# Fitting an antibody Fv to a DUF6429 protein

The target is a DUF6429 domain-containing protein from Pseudomonadota, possibly one domain of a larger chain. Its site combines helical surfaces, short stretches of strand, and loops bearing acidic and aromatic side chains.

Target sequence: MAINKDKIDDAALALLYLTLHDDYRAWKGFDWGVLGRLHDKGMIDDPVGKVKSVVFTHEGLERAKMLFKELFEEQDPGGKGRA

Starting antibody Fv: VH: EVQLVESGGGLVQPGGSLRLSCAASGFDFERSALNWVRQAPGKGLEWVGEILSKFVDHTTHYAESVKGRFTISRDDSKNSLYLQMNSLKTEDTAVYYCARKGFYFGLFDDDYDYFDPWGQGTTVTVSS VL: DIVMTQTPLSLSVTPGQPASISCKSSQSVDPRHPHLFTNWVLQKPGQSPQRLIYEVSKRVSGVPDRFSGSGSGTDFTLKISRVEAEDVGVYYCMQAMHPITFGQGTKLEIK

Here is the predicted structure of the unmutated complex.
Amino acid sequence: MAINKDKIDDAALALLYLTLHDDYRAWKGFDWGVLGRLHDKGMIDDPVGKVKSVVFTHEGLERAKMLFKELFEEQDPGGKGRA
Amino acid sequence: EVQLVESGGGLVQPGGSLRLSCAASGFDFERSALNWVRQAPGKGLEWVGEILSKFVDHTTHYAESVKGRFTISRDDSKNSLYLQMNSLKTEDTAVYYCARKGFYFGLFDDDYDYFDPWGQGTTVTVSS
Amino acid sequence: DIVMTQTPLSLSVTPGQPASISCKSSQSVDPRHPHLFTNWVLQKPGQSPQRLIYEVSKRVSGVPDRFSGSGSGTDFTLKISRVEAEDVGVYYCMQAMHPITFGQGTKLEIK
């Protein structure tokens, strides 16, 4: 079975949004592999350091918000289907 | 509805002290960075300082003009922000506003990000 | 600290004519975090400040589309395509990436 790491990273980015505080920070709550890839993709600042939070880039925050809504926002019964 | 209401202003002599309060409602106060901004009579806006959330240890930063004299604190259980002003000078005379720093702290409501309320302000007059 | 320099400091405009306000920062802000950068704030006579533009060019809800923001690097501009009487007041640029700093303000008056 091949693991889609891009889907893992999208899910992690969405869950970072759940922990949003101080406008653009999130809890440092995933392994270094995931955080490293998110940094390489330009979604967060360098996660290495003593601070307990990561900093979203502008692109990272916008994408995290979009992914969080896509994955976790409840749909109305008569509402928007997925295409 | 998001509201920020400043209070505690008044007349004080140079060298005196005064404590301002800001009552907040309608948003997730404990996750929010908060700021004091002032405006002297006939002058522009000047940032005074900030206090960050408990998730960044309530870290504070101050404008050079007030560093060492002013202290910002917050009480997350009361949704309240405070400014303790000591060793007041005539140049501290201003209307003081509390405000939020940025737009992205609303977890689930994009319309919330469009709303950036400034309170009515509270007036501090320092004169002899 | 980042210094924000506005020009002009005063404008007198005939109703219906365009207006343009320039703001220059003393150093370029990290391009990965432009959402912490340049906002435009209006203070109408006797009122508290209100934000018009955030993230360089995005209008706050309820702001008329005759207001537009643009810029990059150190140079930013607020434009009003057709000035109306209700637009009078003092316009400030501000940045929030370092200690928040404001421009000096530009007073807009109707001629």
């Amino acid at each position: 079975m091949a693991i889609n790491k891009d889907k893992i990273d999208d899910a992690a980015l969405a869950l970072l949004y759940l922990t949003l505080h101080d406008d653009y920070r999130a809890w440092k709550g995933f392994d270094w592999g995931v955080l490293g890839r998110l940094h390489d993709k330009g979604m967060i600042d360098d996660p290495v350091g003593k601070v307990k939070s990561v900093v979203f880039t502008h692109e990272g925050l916008e994408r995290a918000k979009m992914l969080f809504k896509e994955l976790f926002e409840e749909q109305d019964p008569g509402g928007k289907g997925r295409a | 509805e998001v509201q920020l209401v400043e209070s505690g202003g008044g007349l004080v002599q140079p060298g005196g002290s005064l404590r301002l309060s800001c009552a907040a409602s309608g948003f997730d106060f404990e996750r929010s960075a908060l700021n004091w901004v002032r405006q002297a009579p006939g002058k522009g806006l000047e940032w005074v300082g900030e206090i960050l959330s408990k998730f960044v240890d309530h870290t504070t930063h101050y404008a050079e003009s007030v560093k060492g004299r002013f202290t910002i604190s917050r009480d997350d259980s009361k949704n309240s922000l405070y400014l303790q002003m000591n060793s007041l000078k005539t140049e501290d005379t201003a209307v003081y506003y509390c405000a939020r720093k940025g737009f992205y702290f609303g977890l689930f409501d994009d319309d919330y990000d469009y709303f950036d309320p400034w309170g009515q302000g509270t007036t501090v007059t320092v004169s002899s | 600290d980042i210094v924000m320099t506005q020009t002009p400091l005063s404008l007198s405009v005939t109703p219906g004519q365009p207006a343009s306000i320039s703001c220059k920062s003393s150093q370029s802000v990290d391009p990965r975090h432009p959402h912490l950068f340049t906002n435009w704030v209006l203070q109408k006579p006797g009122q508290s400040p209100q934000r018009l533009i955030y993230e360089v060019s995005k209008r706050v809800s309820g702001v008329p589309d005759r207001f537009s923001g643009s810029g990059s690097g150190t140079d930013f501009t607020l434009k009003i395509s057709r000035v109306e009487a209700e637009d009078v007041g003092v316009y400030y640029c501000m940045q929030a990436m370092h200690p928040i700093t404001f421009g000096q303000g530009t007073k807009l008056e109707i001629k």

Nothing here is measured in a laboratory: structures and outcomes alike are computed predictions. Numbering is sequential along each chain. Binder residues are labelled VH or VL, and unlabelled residues belong to the target.

At the start, CDR-H1 and CDR-H2 meet the target loop around His21 and Asp22. CDR-H3 lies against the helices carrying Tyr17 and Lys65, while CDR-L1 covers Tyr24, Asp45 and the stretch from Phe56 to His58.

## Round 1

Assuming the binder acquires VH Phe55Met and VL Arg32Tyr, the complex is predicted to be far less stable. In CDR-H2, VH Phe55 rests against His21 and Trp27, and in CDR-L1, VL Arg32 forms a salt bridge with Asp45. Losing either the ring or the charge could matter, but the variant cannot be placed reliably. The starting design stays.

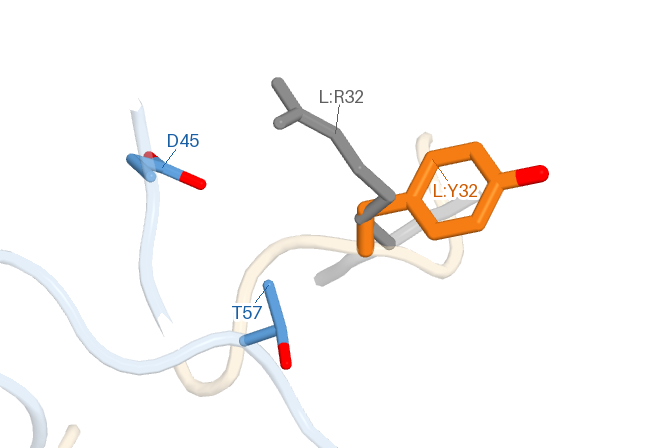
VL Arg32Tyr is laid onto the earlier pose near Asp45 and Thr57, with the old side chain gray, the new one orange and target residues blue. Throughout, dashed lines are the polar contacts of just the one model drawn; the discussion ignores those that don't recur across predictions.

## Round 2

The sequence containing VH Phe103Lys and VH Phe105Leu is predicted to bind about as tightly as before. Both CDR-H3 phenylalanines only graze the target. The lysine gains a salt bridge with Glu62, the leucine finds no lasting partner, and VH Gly102 loses its backbone hydrogen bond to Asp23. Gain and loss may cancel, and neither mutation is kept.

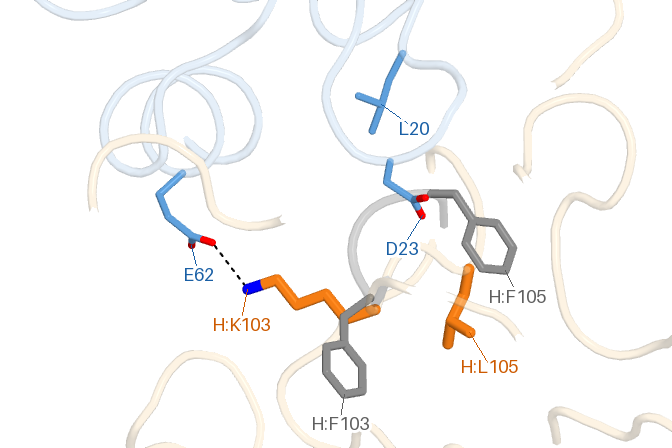
VH Phe103Lys and VH Phe105Leu appear with Leu20, Asp23 and Glu62.

## Round 3

With VH Phe55Val, VH Leu107Val and VL Leu36Val, the modelled interaction loses strength against the best design so far. The original side chains cover His21 and Trp27, Tyr17 and Leu18, and Tyr24, respectively. Valine is hydrophobic but perhaps too short for these patches, although no dependable pose confirms this. All three are dropped.

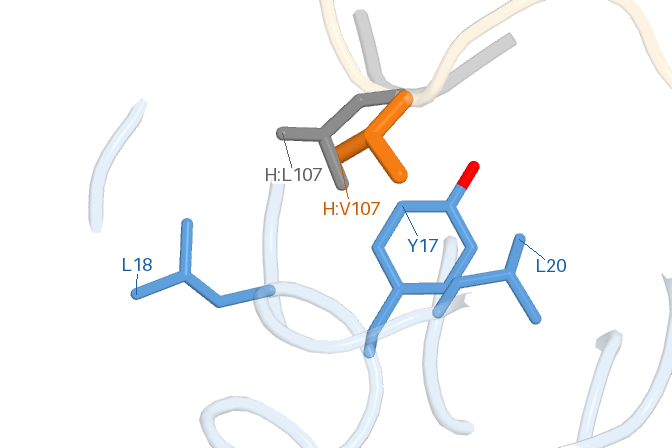
VH Leu107Val is shown with Tyr17, Leu18 and Leu20.

## Round 4

The binder bearing VH Phe55Tyr, VH Phe105Arg and VL His35Tyr is expected to hold the target about as well as the best design so far. VH Tyr55 preserves the ring contacts with His21 and Trp27, while VH Arg105 engages nothing consistently. VL Tyr35 keeps His58, adding Tyr24 and a hydrogen bond to the Phe56 backbone. The contacts do not explain why these additions bring no net gain. The starting design remains.

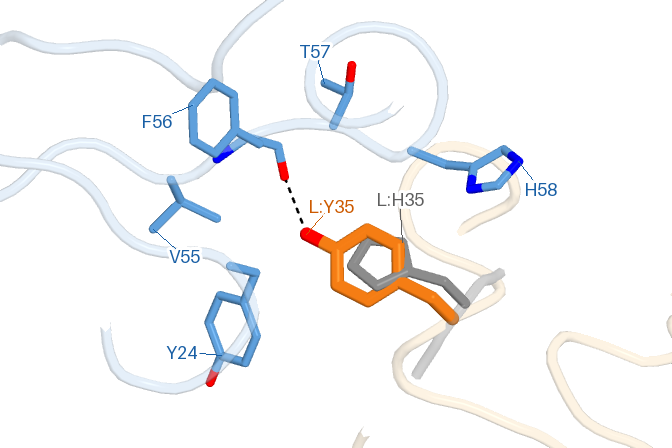
VL His35Tyr is drawn with Tyr24, Phe56 and His58.

## Round 5

For VH Asp113Phe, VL Pro34Gln and VL His35Gly, the predicted outcome is a loss of affinity. VH Asp113 has no regular partner at this stage, but both VL residues lean on His58. Removing proline and introducing glycine may loosen CDR-L1, though the variant's placement is uncertain. The set is discarded.

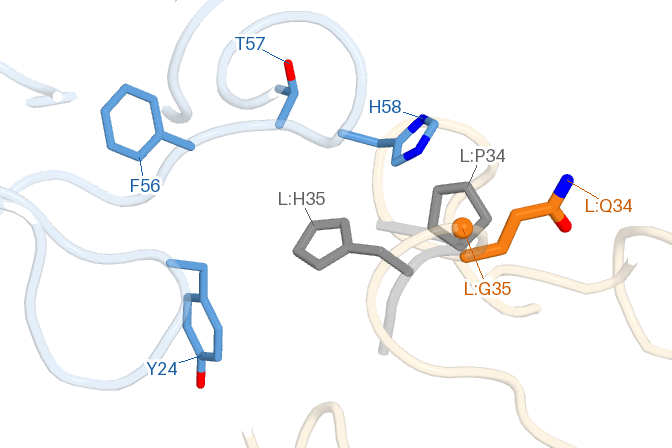
VL His35Gly and VL Pro34Gln appear with Tyr24, Thr57 and His58.

## Round 6

Modelled with the target, the variant carrying VH Leu107Pro and VL His35Tyr is seemingly a stronger binder. The CDR-H3 proline gives up a backbone hydrogen bond to Tyr17 but nestles against Phe68 as well as Tyr17 and Leu18. Its neighbour VH Phe108 moves from Phe68 to Leu18, and VL Tyr35 touches Tyr24 where histidine touched His58.

Proline restricts the backbone and may hold the loop in a shape suited to this hydrophobic patch, but neither mutation is tested alone. Both are carried forward.

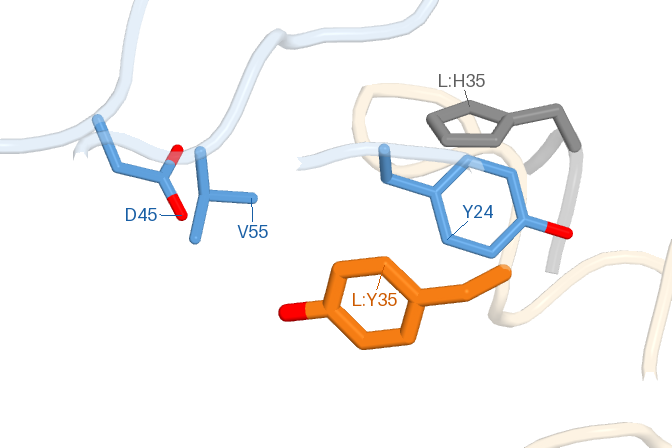
VL His35Tyr is shown with Tyr24, Asp45 and Val55, the old binder laid onto the new pose.

## Round 7

If the binder acquires VL Arg32Thr, VL His33Tyr and VL Tyr35Val, the complex is expected to be much less stable. In the best design so far, these CDR-L1 residues respectively meet Thr57 and His58, hydrogen-bond to Asp45, and cover Tyr24. No trustworthy pose emerges, so disruption of the loop's fit is only an inference. None is adopted.

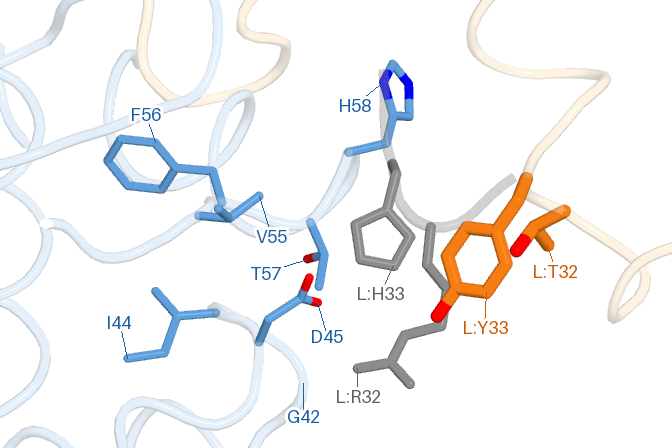
VL His33Tyr and VL Arg32Thr are laid onto the earlier pose near Asp45, Thr57 and His58.

## Round 8

The sequence containing VH Ala33Lys, VH Leu52Ile and VH Phe55Lys is predicted to bind far more loosely. The first two positions only brush the acidic loop at Asp22, while the third supplies the ring against His21 and Trp27. Lysine may fit poorly in place of a small alanine or a flat ring, despite the nearby acids, but the variant's geometry is unresolved. The mutations are rejected.

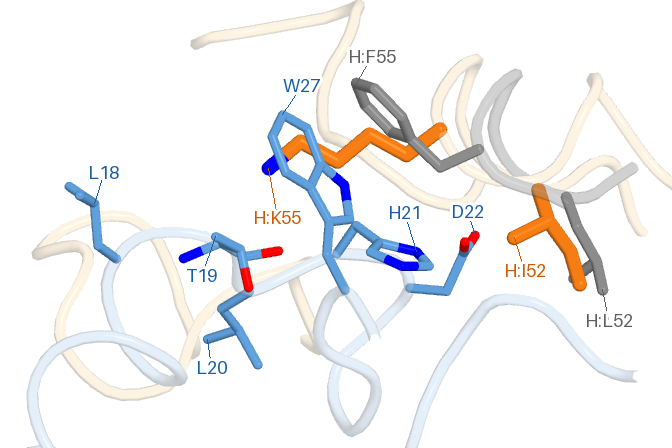
VH Phe55Lys and VH Leu52Ile are laid onto the earlier pose near His21, Asp22 and Trp27.

## Round 9

With VH Arg31Asn and VH Gly102Ser, the computed interaction loses strength. In CDR-H1, asparagine retains the contacts with His21 and Asp22 but lacks arginine's hydrogen bonds to the backbones of Leu18 and Leu20, probably because it is too short. The serine lies more fully against Asp23, evidently without making up the difference. Neither is kept.

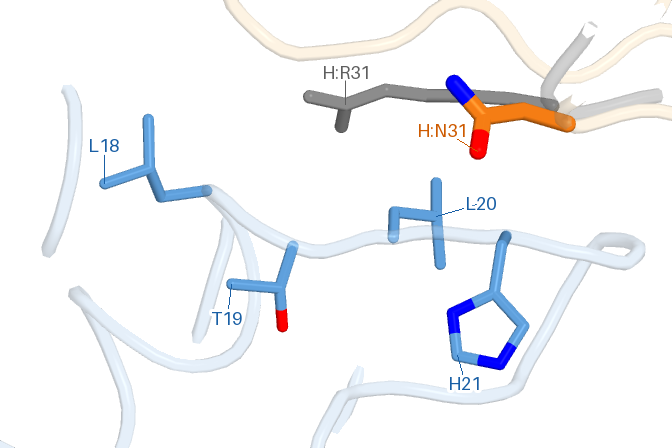
VH Arg31Asn appears with Leu18, Leu20 and His21.

## Round 10

The binder bearing VH Phe55Tyr, VH Tyr112Leu and VH Asp116Ala is predicted to hold the target better than the best design so far. VH Tyr55 keeps His21 and Trp27. In CDR-H3, the leucine gives up tyrosine's contact with Lys65, and VH position 116 has no consistent partner before or after.

The gains lie elsewhere: VH Ala33 settles against Asp22, VH Arg100 forms a salt bridge with Asp23, and VH Tyr104 hydrogen-bonds to Glu62. An indirect adjustment of CDR-H3 is plausible, though no single mutation can be credited. All three are carried forward.

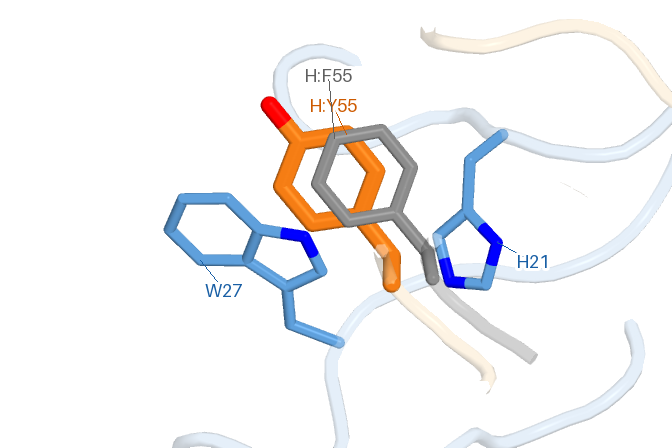
VH Phe55Tyr is shown with His21 and Trp27.

## Round 11

For VH Tyr104Gly, VL Tyr35Phe and VL Leu36Ala, the prediction is lower affinity. Glycine removes the ring lying on Leu61 and Lys65, along with the Glu62 hydrogen bond. VL Tyr35 by now touches Tyr24, Thr57 and His58 and bonds to the Phe56 backbone, whereas phenylalanine, lacking the hydroxyl, keeps only Tyr24. The alanine loses leucine's contact with Tyr24. New contacts from VL Pro34 and VL Phe37 apparently cannot compensate, and the set is dropped.

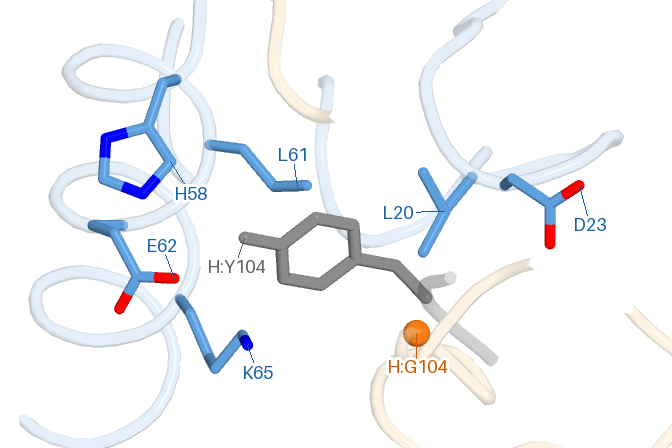
VH Tyr104Gly is drawn with Asp23, Leu61, Glu62 and Lys65.

## Round 12

Assuming the binder acquires VH Gly102Arg and VH Asp110Val, the modelled complex becomes far less stable. Arginine lies against Asp23 without glycine's backbone hydrogen bond, and valine cannot keep the salt bridge with Lys69. The salt bridges from VH Arg100 to Asp23 and from VH Asp113 to Lys65 also disappear, suggesting a disturbance across CDR-H3. Neither mutation is retained.

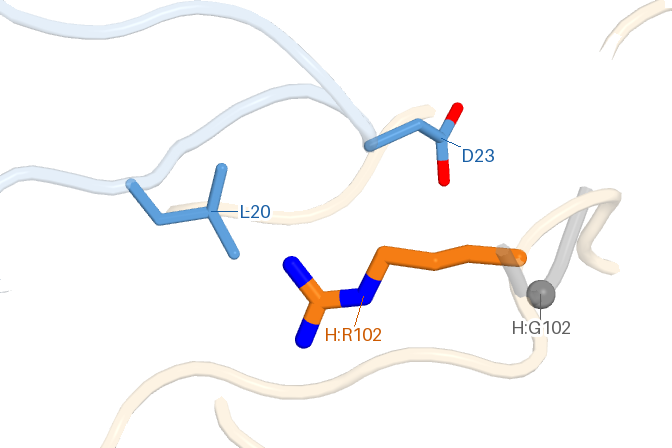
VH Gly102Arg appears with Leu20 and Asp23.

## Round 13

The sequence containing VH Arg31Tyr, VH Asp110Leu and VL His33Phe is expected to bind much more loosely. Each replacement still touches the target, yet each loses polar bonding: to the Leu18 and Leu20 backbones, to Lys69, and to Asp45, respectively. Nonpolar contact seems a poor substitute beside such partners. All three are discarded.

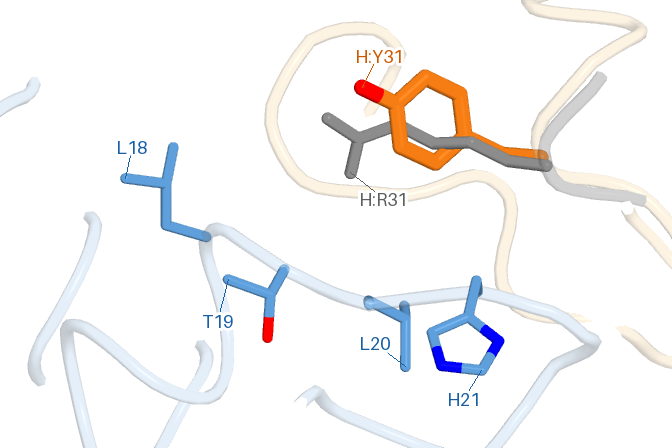
VH Arg31Tyr is shown with Leu18, Leu20 and His21.

## Round 14

With VH Ser53Thr, VH Tyr55Trp and VL Arg32Thr, the predicted interaction loses strength. The CDR-H2 mutations preserve their contacts, and VH Thr53 adds a hydrogen bond to His21. However, the short, neutral VL Thr32 forfeits the Asp45 salt bridge, while VH Tyr104 trades its Glu62 bond for contact with Asp23 and VH Gly106 releases Tyr17. These losses may outweigh the gains. The set is not kept.

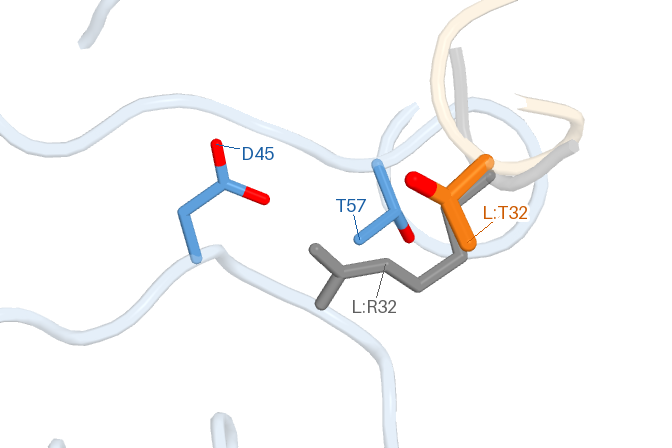
VL Arg32Thr is drawn with Asp45 and Thr57.

## Round 15

The binder bearing VH Asp57Tyr, VH Pro107Met and VL Arg32Gln is predicted to hold the target far less well than the best design so far. The CDR-H2 tyrosine touches Lys52 without aspartate's salt bridge, and glutamine likewise loses the bridge to Asp45. Methionine keeps Leu18 but leaves Tyr17 and Phe68. The binder also shifts on the target, perhaps because separate anchors weaken together. None is adopted.

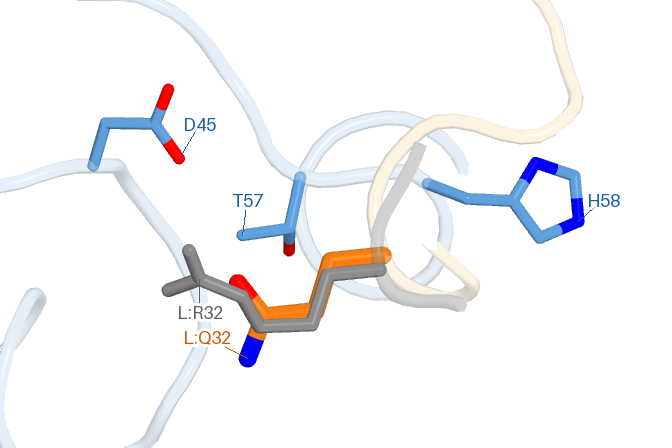
VL Arg32Gln appears with Asp45, Thr57 and His58.

## Round 16

For VH Asp57Phe and VH Tyr104Arg, the predicted outcome is a large loss of affinity. Phenylalanine scarcely reaches Lys52, and that salt bridge is gone. Arginine forms a new one with Glu62 but leaves Lys65, which also loses its pairing with VH Asp113. One new charge pair apparently cannot repay these losses. Both mutations are dropped.

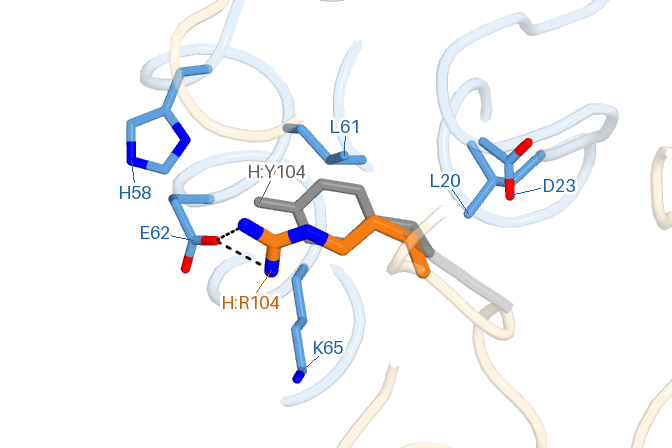
VH Tyr104Arg is shown with Asp23, Leu61, Glu62 and Lys65.

## Round 17

Modelled with the target, the variant carrying VH Asp110Tyr, VL Pro34His and VL Tyr35His is seemingly a far weaker binder. It removes the charge paired with Lys69, the proline against His58, and the tyrosine bonded to the Phe56 backbone. Without a credible pose, the cost cannot be apportioned. The set is rejected.

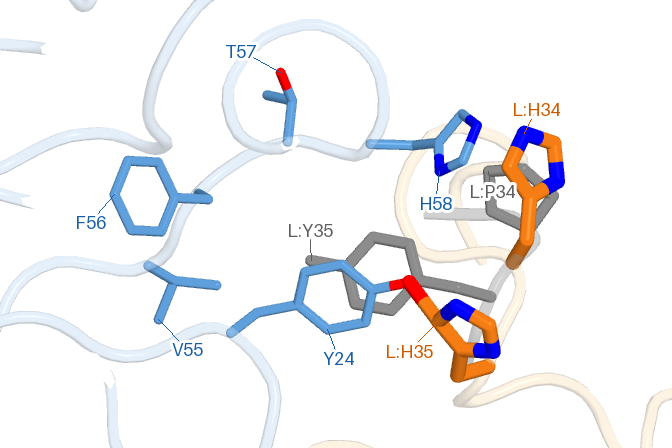
VL Tyr35His and VL Pro34His appear with Tyr24, Phe56 and His58.

## Round 18

If the binder acquires VH Ser32His, VH Ala33Val and VL Arg32Gly, the complex is predicted to be much less stable. In CDR-H1, histidine only skims Asp22 and Asp23, while valine touches Asp22 without alanine's backbone hydrogen bond. VL Gly32 keeps its backbone bond to His58 but has no side chain for Asp45 or Thr57. CDR-H3 also loses bonds to Asp23 and Glu62, which probably adds to the cost. None is kept.

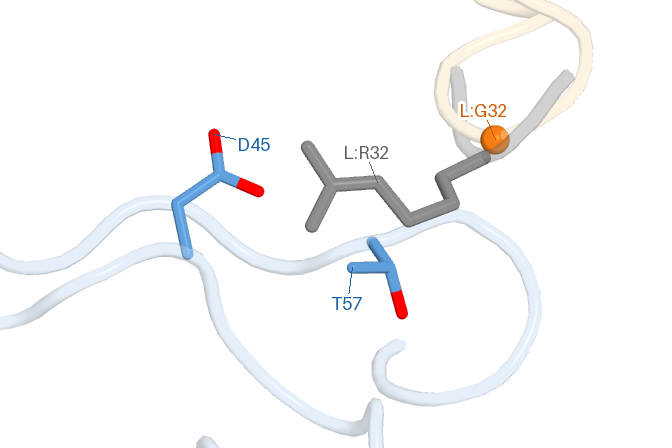
VL Arg32Gly is drawn with Asp45 and Thr57.

## The resulting design

The best design overall comes from round 10 and carries VH Phe55Tyr, VH Leu107Pro, VH Tyr112Leu, VH Asp116Ala and VL His35Tyr. It is predicted to bind far better than the starting design, with moderate confidence in the modelled interface.

Final sequence: VH: EVQLVESGGGLVQPGGSLRLSCAASGFDFERSALNWVRQAPGKGLEWVGEILSKYVDHTTHYAESVKGRFTISRDDSKNSLYLQMNSLKTEDTAVYYCARKGFYFGPFDDDLDYFAPWGQGTTVTVSS VL: DIVMTQTPLSLSVTPGQPASISCKSSQSVDPRHPYLFTNWVLQKPGQSPQRLIYEVSKRVSGVPDRFSGSGSGTDFTLKISRVEAEDVGVYYCMQAMHPITFGQGTKLEIK

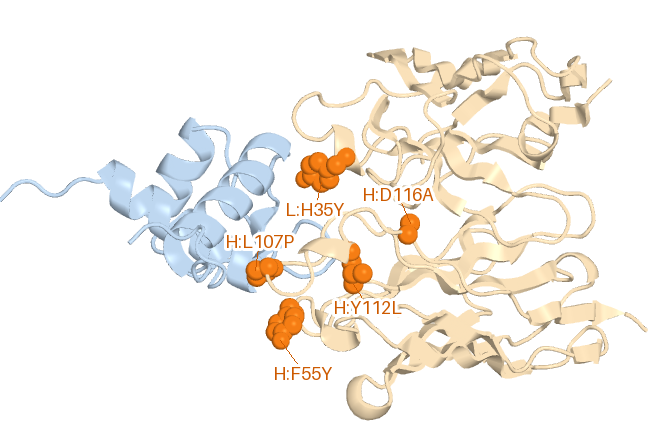
The whole final complex shows the target in pale blue and the binder in pale orange, with side chains that differ from the start as orange spheres.

## What this target wants from a binder

Because the mutations come in groups, preferences at single positions are inferences. The predictions favor matched charges across the site: VL Arg32 with Asp45, VH Arg100 with Asp23, VH Asp57 with Lys52, VH Asp110 with Lys69, and VH Asp113 with Lys65. They also favor hydrogen bonds from the long VH Arg31 to the Leu18 and Leu20 backbones, from VH Ser53 to Asp22, and from VL His33 to Asp45.

Among these polar anchors, the preferred side chains are mostly rings. An aromatic residue at VH position 55 suits His21 and Trp27, and proline at VH position 107 suits Tyr17, Leu18 and Phe68. VH Tyr104 and VL Tyr35 combine packing with hydrogen bonding, while VL Pro34 and VL Leu36 cover His58 and Tyr24. Small residues at VH positions 33 and 102 appear to let the backbone bond to Asp22 and Asp23.

The predictions disfavor replacing paired charges with neutral side chains, trimming the residues that cover hydrophobic patches, and adding bulk where the binder's backbone meets the acidic loop.